Student: The target is a STAS/SEC14 domain-containing protein from Hymenobacteraceae: MRTELINAFGNVYLTITLDQENRWIHAQWQGYSTEDSIKTGIEAYTQLLEQGDFHSILVDTRLIIGSWNHSLDWILEEWAPQAARAGLQYYAMVVQPETFAEASADAFYEQVRYFKAKVFDDIEAAENWLMRRSNWLQSRSFKFA

The starting design is a 91-residue minibinder: DDEVFERLKELAYELFSEIVKELEKKHGKELKAGPEIIIEEIGENEYLLSWHPEPLDEEAEKVLIEEGLFGKKYRDIYDKNLKLLKELKAN

The predicted pose of the binder on its target:
């Protein structure tokens, strides 16, 4: 299942896909982001995470233009504890090196609490990290009880 | 499907454009605004189209506020052929 968010300029800025096989949410950001668009997009995939009982998210930020520092306080202080209560345990972020968006991701990684996060410059590495966590979660969580 | 998403985006622009045309006629000037759109596949043959007018400058914001349209959300469920299945209440 897929969700697309389009800004007032006509550009898709977030695409959300549920990966049922690997049991993670895939969130691909692109273009310019505002505080409002980041909040709207993050709230959308948090609802999907809770509704689908997902515990892992792959956040691809390689196509983001500019810094998202303006949203860090909200993400770290308001959103992160909500996400953990909704079931988030593993958060993989993919970045494009040497960009303003990477600097925002580094600041997020240094400060994030409430769930396990890791930053990658290679999407296959991020997927492998989540697969190990996703498989472990399924074997421990209780699908059997 | 990608084609259904593109068609729903086009539908949102058509619905938005009808509103803008009426407002431009009433106010006698161009209205710089666009729709912010969310398209969700919520079932095998069910798509939730959500959108609202978003001003692109202060003049458009003033007009939308005057007309009671600022932040007004439209939420409707369509099938893959863009048949309206259900209108949800606006906020």
């Amino acid at each position: 299942m897929r969700t697309e968010l389009i800004n007032a300029f006509g550009n898709v800025y977030l695409t959300i896909t549920l990966d049922q096989e690997n049991r993670w949410i895939h969130a691909q950001w692109q273009g310019y982001s505002t505080e409002d668009s980041i909040k709207t997009g993050i709230e959308a995939y948090t609802q999907l995470l809770e509704q689908g009982d997902f515990h892992s998210i792959l956040v691809d930020t390689r196509l983001i233009i500019g810094s998202w520092n303006h949203s860090l306080d909200w993400i770290l202080e308001e959103w992160a504890p909500q996400a953990a209560r909704a079931g988030l345990q593993y958060y993989a972020m993919v970045v494009q090196p040497e960009t303003f968006a990477e600097a925002s991701a580094d600041a997020f990684y240094e400060q994030v609490r409430y769930f396990k996060a890791k930053v990658f410059d290679d999407i296959e590495a991020a997927e492998n990290w989540l697969m190990r966590r996703s498989n472990w979660l399924q074997s421990r969580s209780f699908k059997f009880a | 499907d990608d084609e259904v998403f593109e068609r729903l985006k086009e539908l949102a622009y058509e619905l938005f454009s009808e509103i803008v045309k009426e407002l431009e006629k009433k106010h006698g000037k161009e209205l710089k605004a666009g729709p912010e759109i969310i398209i969700e596949e919520i079932g095998e043959n069910e798509y939730l189209l959500s959108w609202h007018p978003e001003p692109l400058d202060e003049e458009a914001e003033k007009v939308l506020i005057e007309e009671g349209l600022f932040g007004k959300k439209y939420r409707d469920i369509y099938d893959k052929n863009l048949k309206l299945l259900k209108e949800l209440k606006a906020n």

Where do they meet?

Tutor: Mainly along the target's first strand, Arg2 to Ile6, with Met1 and the loop from Asn7 to Gly10 at either end and helix residues Thr40 and Leu48 nearby. The binder's first strand pairs with it backbone to backbone, while its first helix adds side-chain contacts. Every structure and outcome here is computed, not measured.

Student: Call the best design so far the parent. Is the E40L, I42V mutant predicted to bind less well than the parent?

Tutor: Yes, far less well. In the parent's first strand, Glu40 rests against target Thr3 and Ile42 grazes target Met1. The mutant has no reliable placement, and either mutation could be responsible.

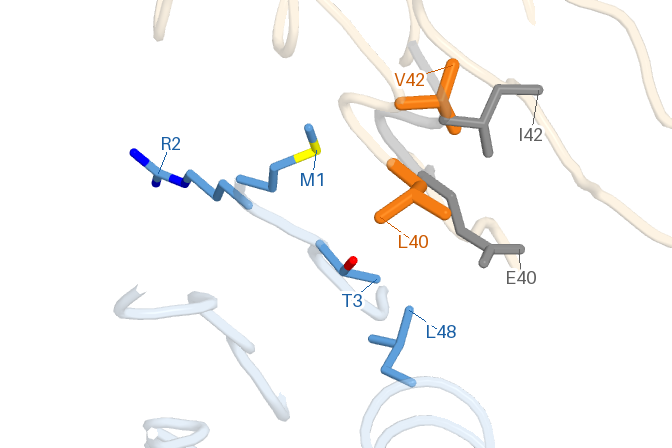
E40L and I42V near target Met1, Arg2 and Thr3, with old side chains gray, new ones orange and target residues blue. These views use one predicted model apiece and draw its polar contacts as dashes; the description keeps to bonds found in a majority of the models.

Student: Is F5T with I38Y a stronger predicted binder?

Tutor: No, much weaker, with no dependable pose. Phe5, on the binder's first helix, covers target Arg2, Thr3 and Glu4, and strand residue Ile38 meets target Leu5. Threonine may cover too little, or tyrosine may be too bulky.

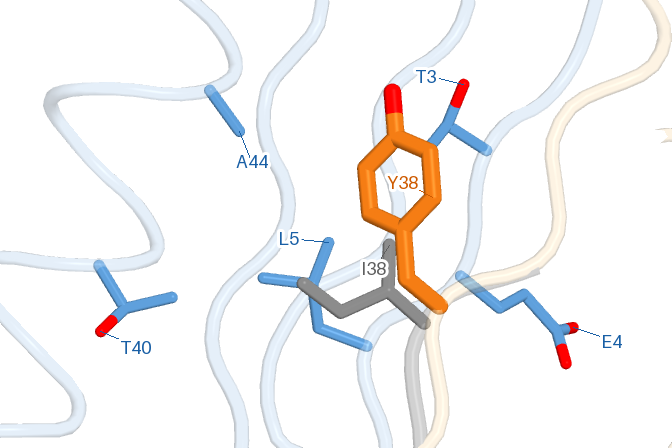
I38Y near target Leu5, Thr40 and Ala44.

Student: What is predicted for complex formation with K9N?

Tutor: It is essentially unaffected, and the parent stays. The binder's helical Lys9 lies against target Ile6 and Gly10, hydrogen-bonding to the latter's backbone. The shorter asparagine only brushes Ile6, so that bond seems dispensable.

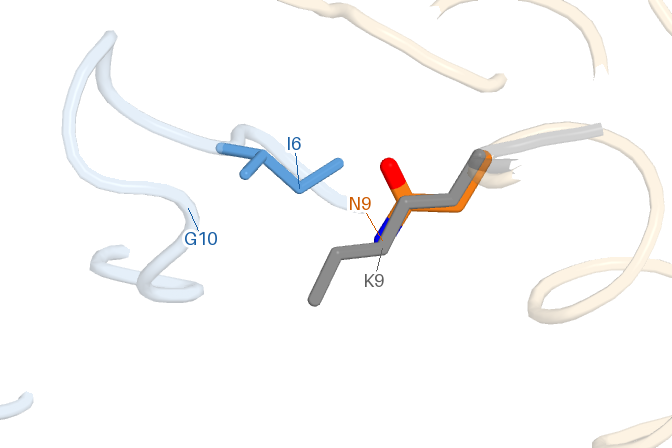
K9N beside target Ile6 and Gly10.

Student: Can I39Q with L56E out-bind the parent?

Tutor: No, it is predicted to fall far short, without a clear docking position. Binder Ile39 pairs with target Glu4's backbone and touches target Ile6, while the binder's loop residue Leu56 meets target Phe9. Both hydrophobic contacts are handed to polar side chains, which plausibly suit them poorly.

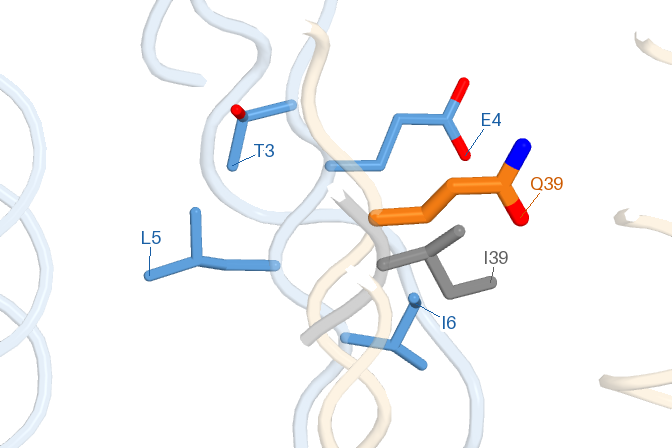
I39Q, overlaid on the parent's pose, near target Glu4 and Ile6.

Student: What affinity change is expected for I39D with E40K?

Tutor: A large decrease, with no trustworthy pose. Aspartate, a poor strand former, puts a charge where binder Ile39 meets target Ile6. Lysine reverses the charge beside target Thr3. Either could do the damage.

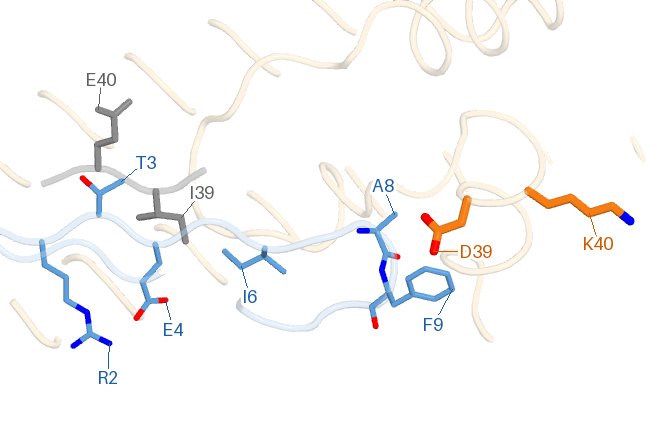
I39D and E40K, overlaid on the parent's pose, near target Thr3, Glu4 and Ile6.

Student: Is D2I with I38K predicted to bind less well?

Tutor: Yes, far less well, and its placement is uncertain. Isoleucine cannot keep the salt bridge from the binder's helical Asp2 to target Arg2, and lysine brings a charge to target Leu5. The two costs cannot be separated.

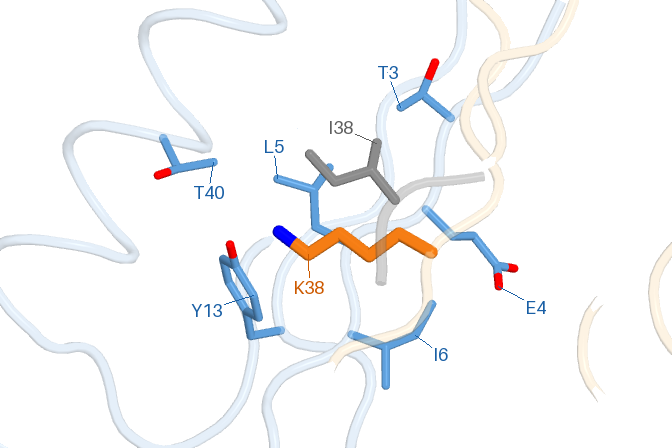
I38K, overlaid on the parent's pose, near target Leu5 and Thr40.

Student: Is F5Y with E36Q a stronger binder?

Tutor: No, it is predicted to be weaker. Binder Tyr5 still covers target Arg2 and Glu4 and hydrogen-bonds to Arg2's backbone, but loses Thr3. On the binder's strand, Glu36 touches target Asn7 and Ala8, whereas Gln36 hydrogen-bonds to target Tyr13, Asp36 and Thr40. Binder Glu54 also ends up near target Asp36, and repulsion there may offset the new bonds.

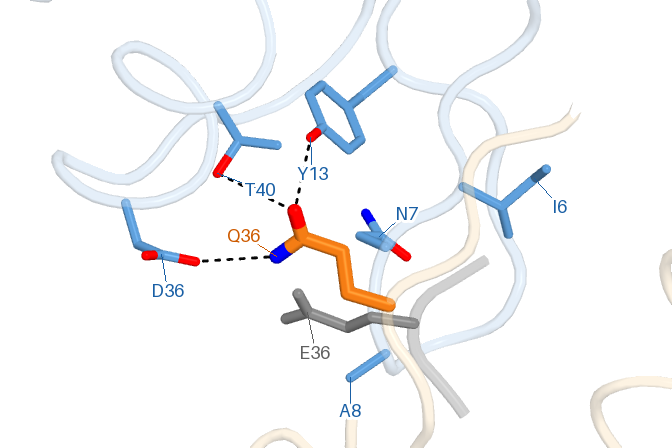
E36Q near target Tyr13, Asp36 and Thr40.

Student: What does the prediction say about complex formation with G43Y?

Tutor: It is strongly disfavoured, and no convincing pose emerges. Gly43, in the binder's first strand, only skims target Met1. A large ring might crowd this spot, or the backbone might need glycine's flexibility.

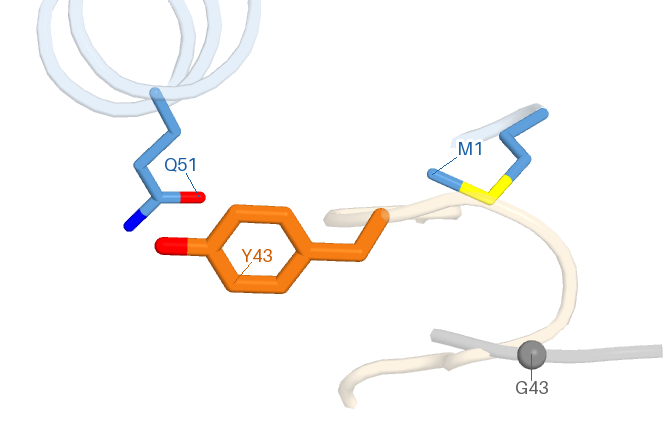
G43Y, overlaid on the parent's pose, near target Met1 and Gln51.

Student: Can L56Y out-bind the parent?

Tutor: No, the prediction is a tie, so the parent stays. Like leucine, binder Tyr56 meets target Phe9, and it also touches target Ala8 and hydrogen-bonds to its backbone. This loop position apparently accepts a ring without profiting from it.

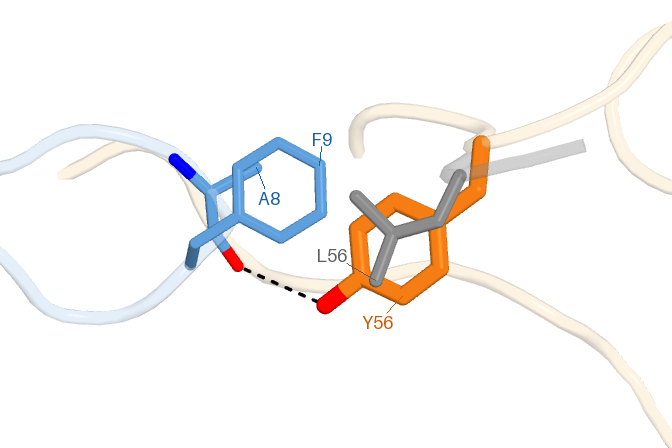
L56Y beside target Ala8 and Phe9.

Student: What is the expected affinity change for I37Y?

Tutor: A large decrease. Binder Tyr37 keeps isoleucine's backbone pairing and packing with target Ile6. However, binder Lys9 and Tyr13 lose their hydrogen bonds to target Gly10, and Lys9 forms a salt bridge with target Glu4. The bulkier ring may shift how the helix sits.

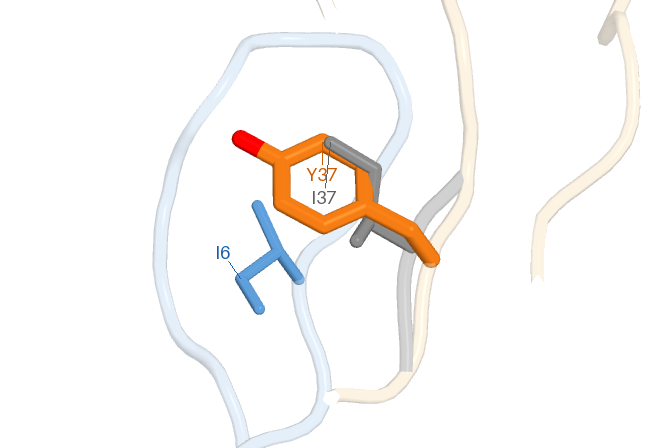
I37Y beside target Ile6.

Student: Is F5R with Y13E predicted to bind less well?

Tutor: Yes, far less well, with no settled pose. Arginine puts a positive charge where binder Phe5 covers target Arg2. Glutamate replaces the binder's helical Tyr13, which touches target Gly10 and hydrogen-bonds to its backbone. Neither can be blamed alone.

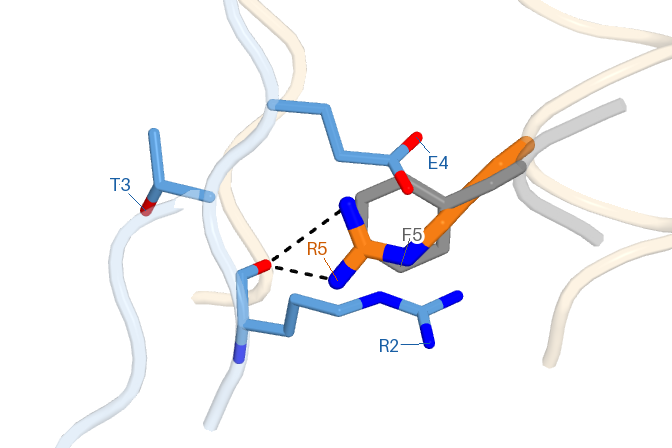
F5R near target Arg2, Thr3 and Glu4.

Student: Is P35Q with I38N a stronger predicted binder?

Tutor: No, much weaker, and it cannot be placed reliably. Pro35, in the binder's first strand, lightly touches target Ile6, Asn7 and Ala8. Losing its rigidity may matter, as may offering polar asparagine to target Leu5.

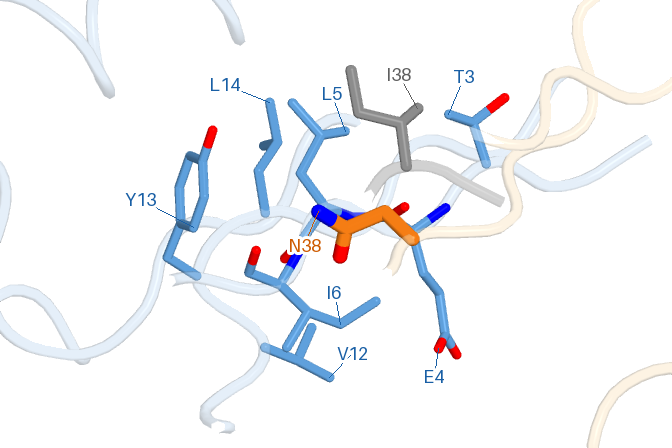
I38N, overlaid on the parent's pose, near target Leu5 and Ile6.

Student: What is predicted for complex formation with Y13T and E40Q?

Tutor: It is favoured, and this mutant becomes the parent. Binder Thr13 gives up tyrosine's hold on target Gly10 and makes no steady contact, while Gln40 meets target Thr3 as glutamate does. Removing a negative charge may help, but the contacts don't explain the gain, and neither mutation can claim it alone.

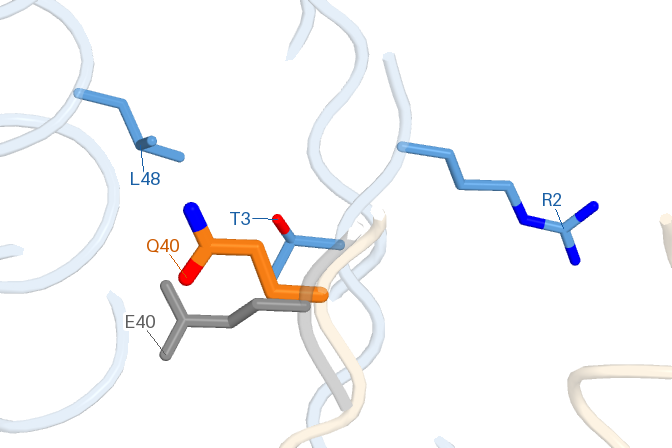
E40Q near target Arg2, Thr3 and Leu48.

Student: Can G43A out-bind this parent?

Tutor: No, it is predicted to fall far short, with no credible pose. The binder's faint contact with target Met1 hardly explains that. Since a methyl group is as damaging as a ring, the binder's backbone probably needs glycine here.

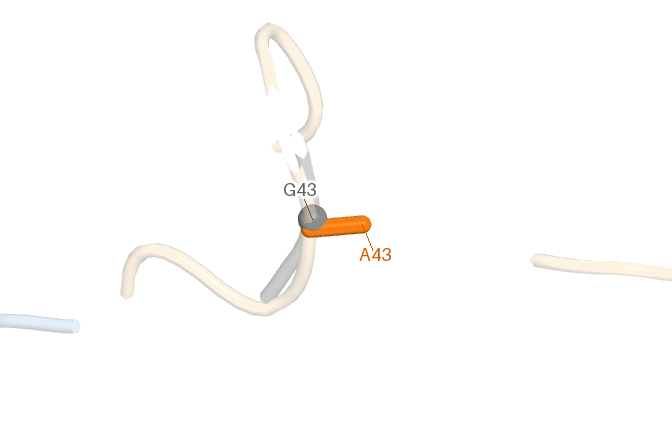
G43A in the binder, with no target residue close enough to be drawn.

Student: What affinity change is expected for E54A?

Tutor: An increase, making this the new parent. Glu54, on the binder's second strand, presses against target Ala8, which alanine only grazes. Less contact does better, perhaps because a carboxylate is costly to hold beside a small nonpolar residue.

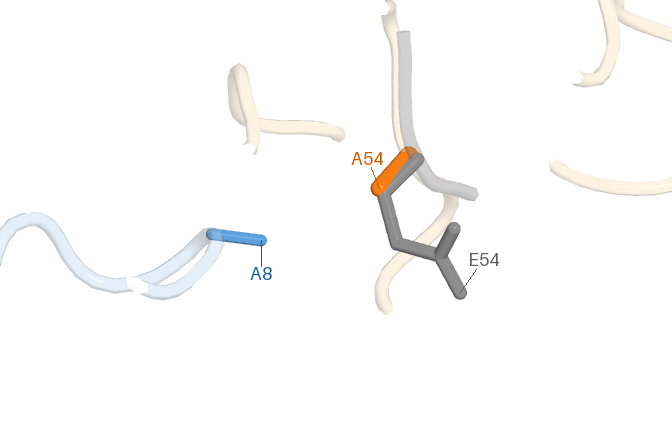
E54A beside target Ala8.

Student: Is K9R with E36Y predicted to bind less well?

Tutor: Yes, far less well. Binder Arg9 keeps lysine's contact with target Ile6 but loses the hydrogen bond to target Gly10. Binder Tyr36 leaves target Ala8 for target Asn7 and Tyr13, hydrogen-bonding to the latter. K9N loses the Gly10 bond harmlessly, so the added bulk at either position is a likelier cause.

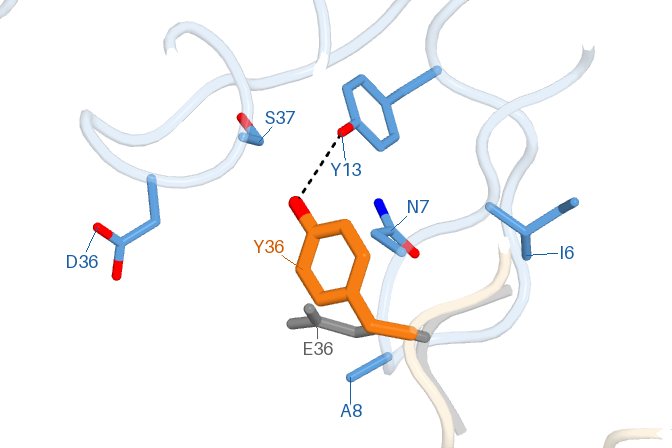
E36Y near target Asn7, Ala8 and Tyr13.

Student: Is P35D with E36K a stronger predicted binder?

Tutor: No, much weaker, with no well-defined pose. Aspartate replaces the binder's rigid proline beside target Ile6 to Ala8, and lysine reverses the charge against Ala8. Either might unsettle this end of the strand pairing.

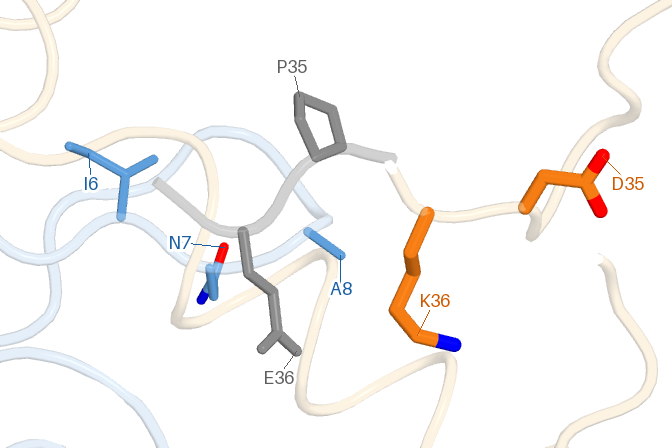
P35D and E36K, overlaid on the parent's pose, near target Ile6, Asn7 and Ala8.

Student: Which design is best overall?

Tutor: The one carrying Y13T, E40Q and E54A, predicted to bind far better than the start, with a confidently modelled interface: DDEVFERLKELATELFSEIVKELEKKHGKELKAGPEIIIQEIGENEYLLSWHPAPLDEEAEKVLIEEGLFGKKYRDIYDKNLKLLKELKAN

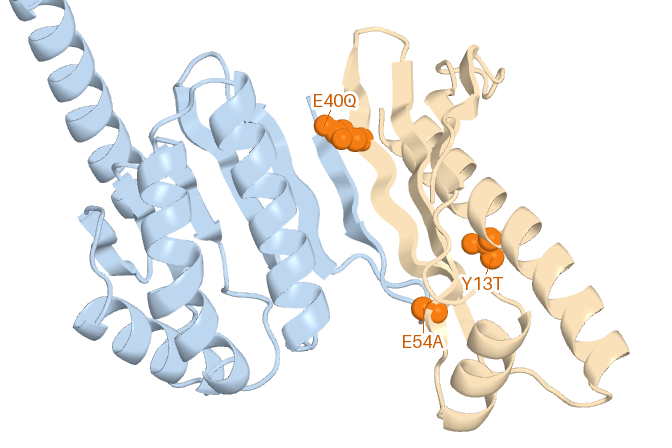
The final complex, with the target pale blue, the binder pale orange and side chains that differ from the start as orange spheres.

Student: So what does this target want from a binder?

Tutor: The predictions favour a paired strand, with binder Ile37, Ile39 and Glu41 hydrogen-bonding to the backbones of target Ile6, Glu4 and Arg2. They favour branched hydrophobic side chains at binder positions 37 to 39, against target Leu5 and Ile6, and leucine or tyrosine at 56, against target Phe9. On the binder's helix, Asp2 keeps its salt bridge to target Arg2 and Phe5 covers target Arg2 and Glu4, while hydrogen bonds to target Gly10 look optional.

They also favour alanine over glutamate at binder position 54, and Thr13 together with Gln40. They argue against tyrosine at 37 and against replacing Gly43. Polar residues at 38 or 39 and changes to Phe5, Pro35 or Glu36 also look risky, though that evidence comes only from double mutants.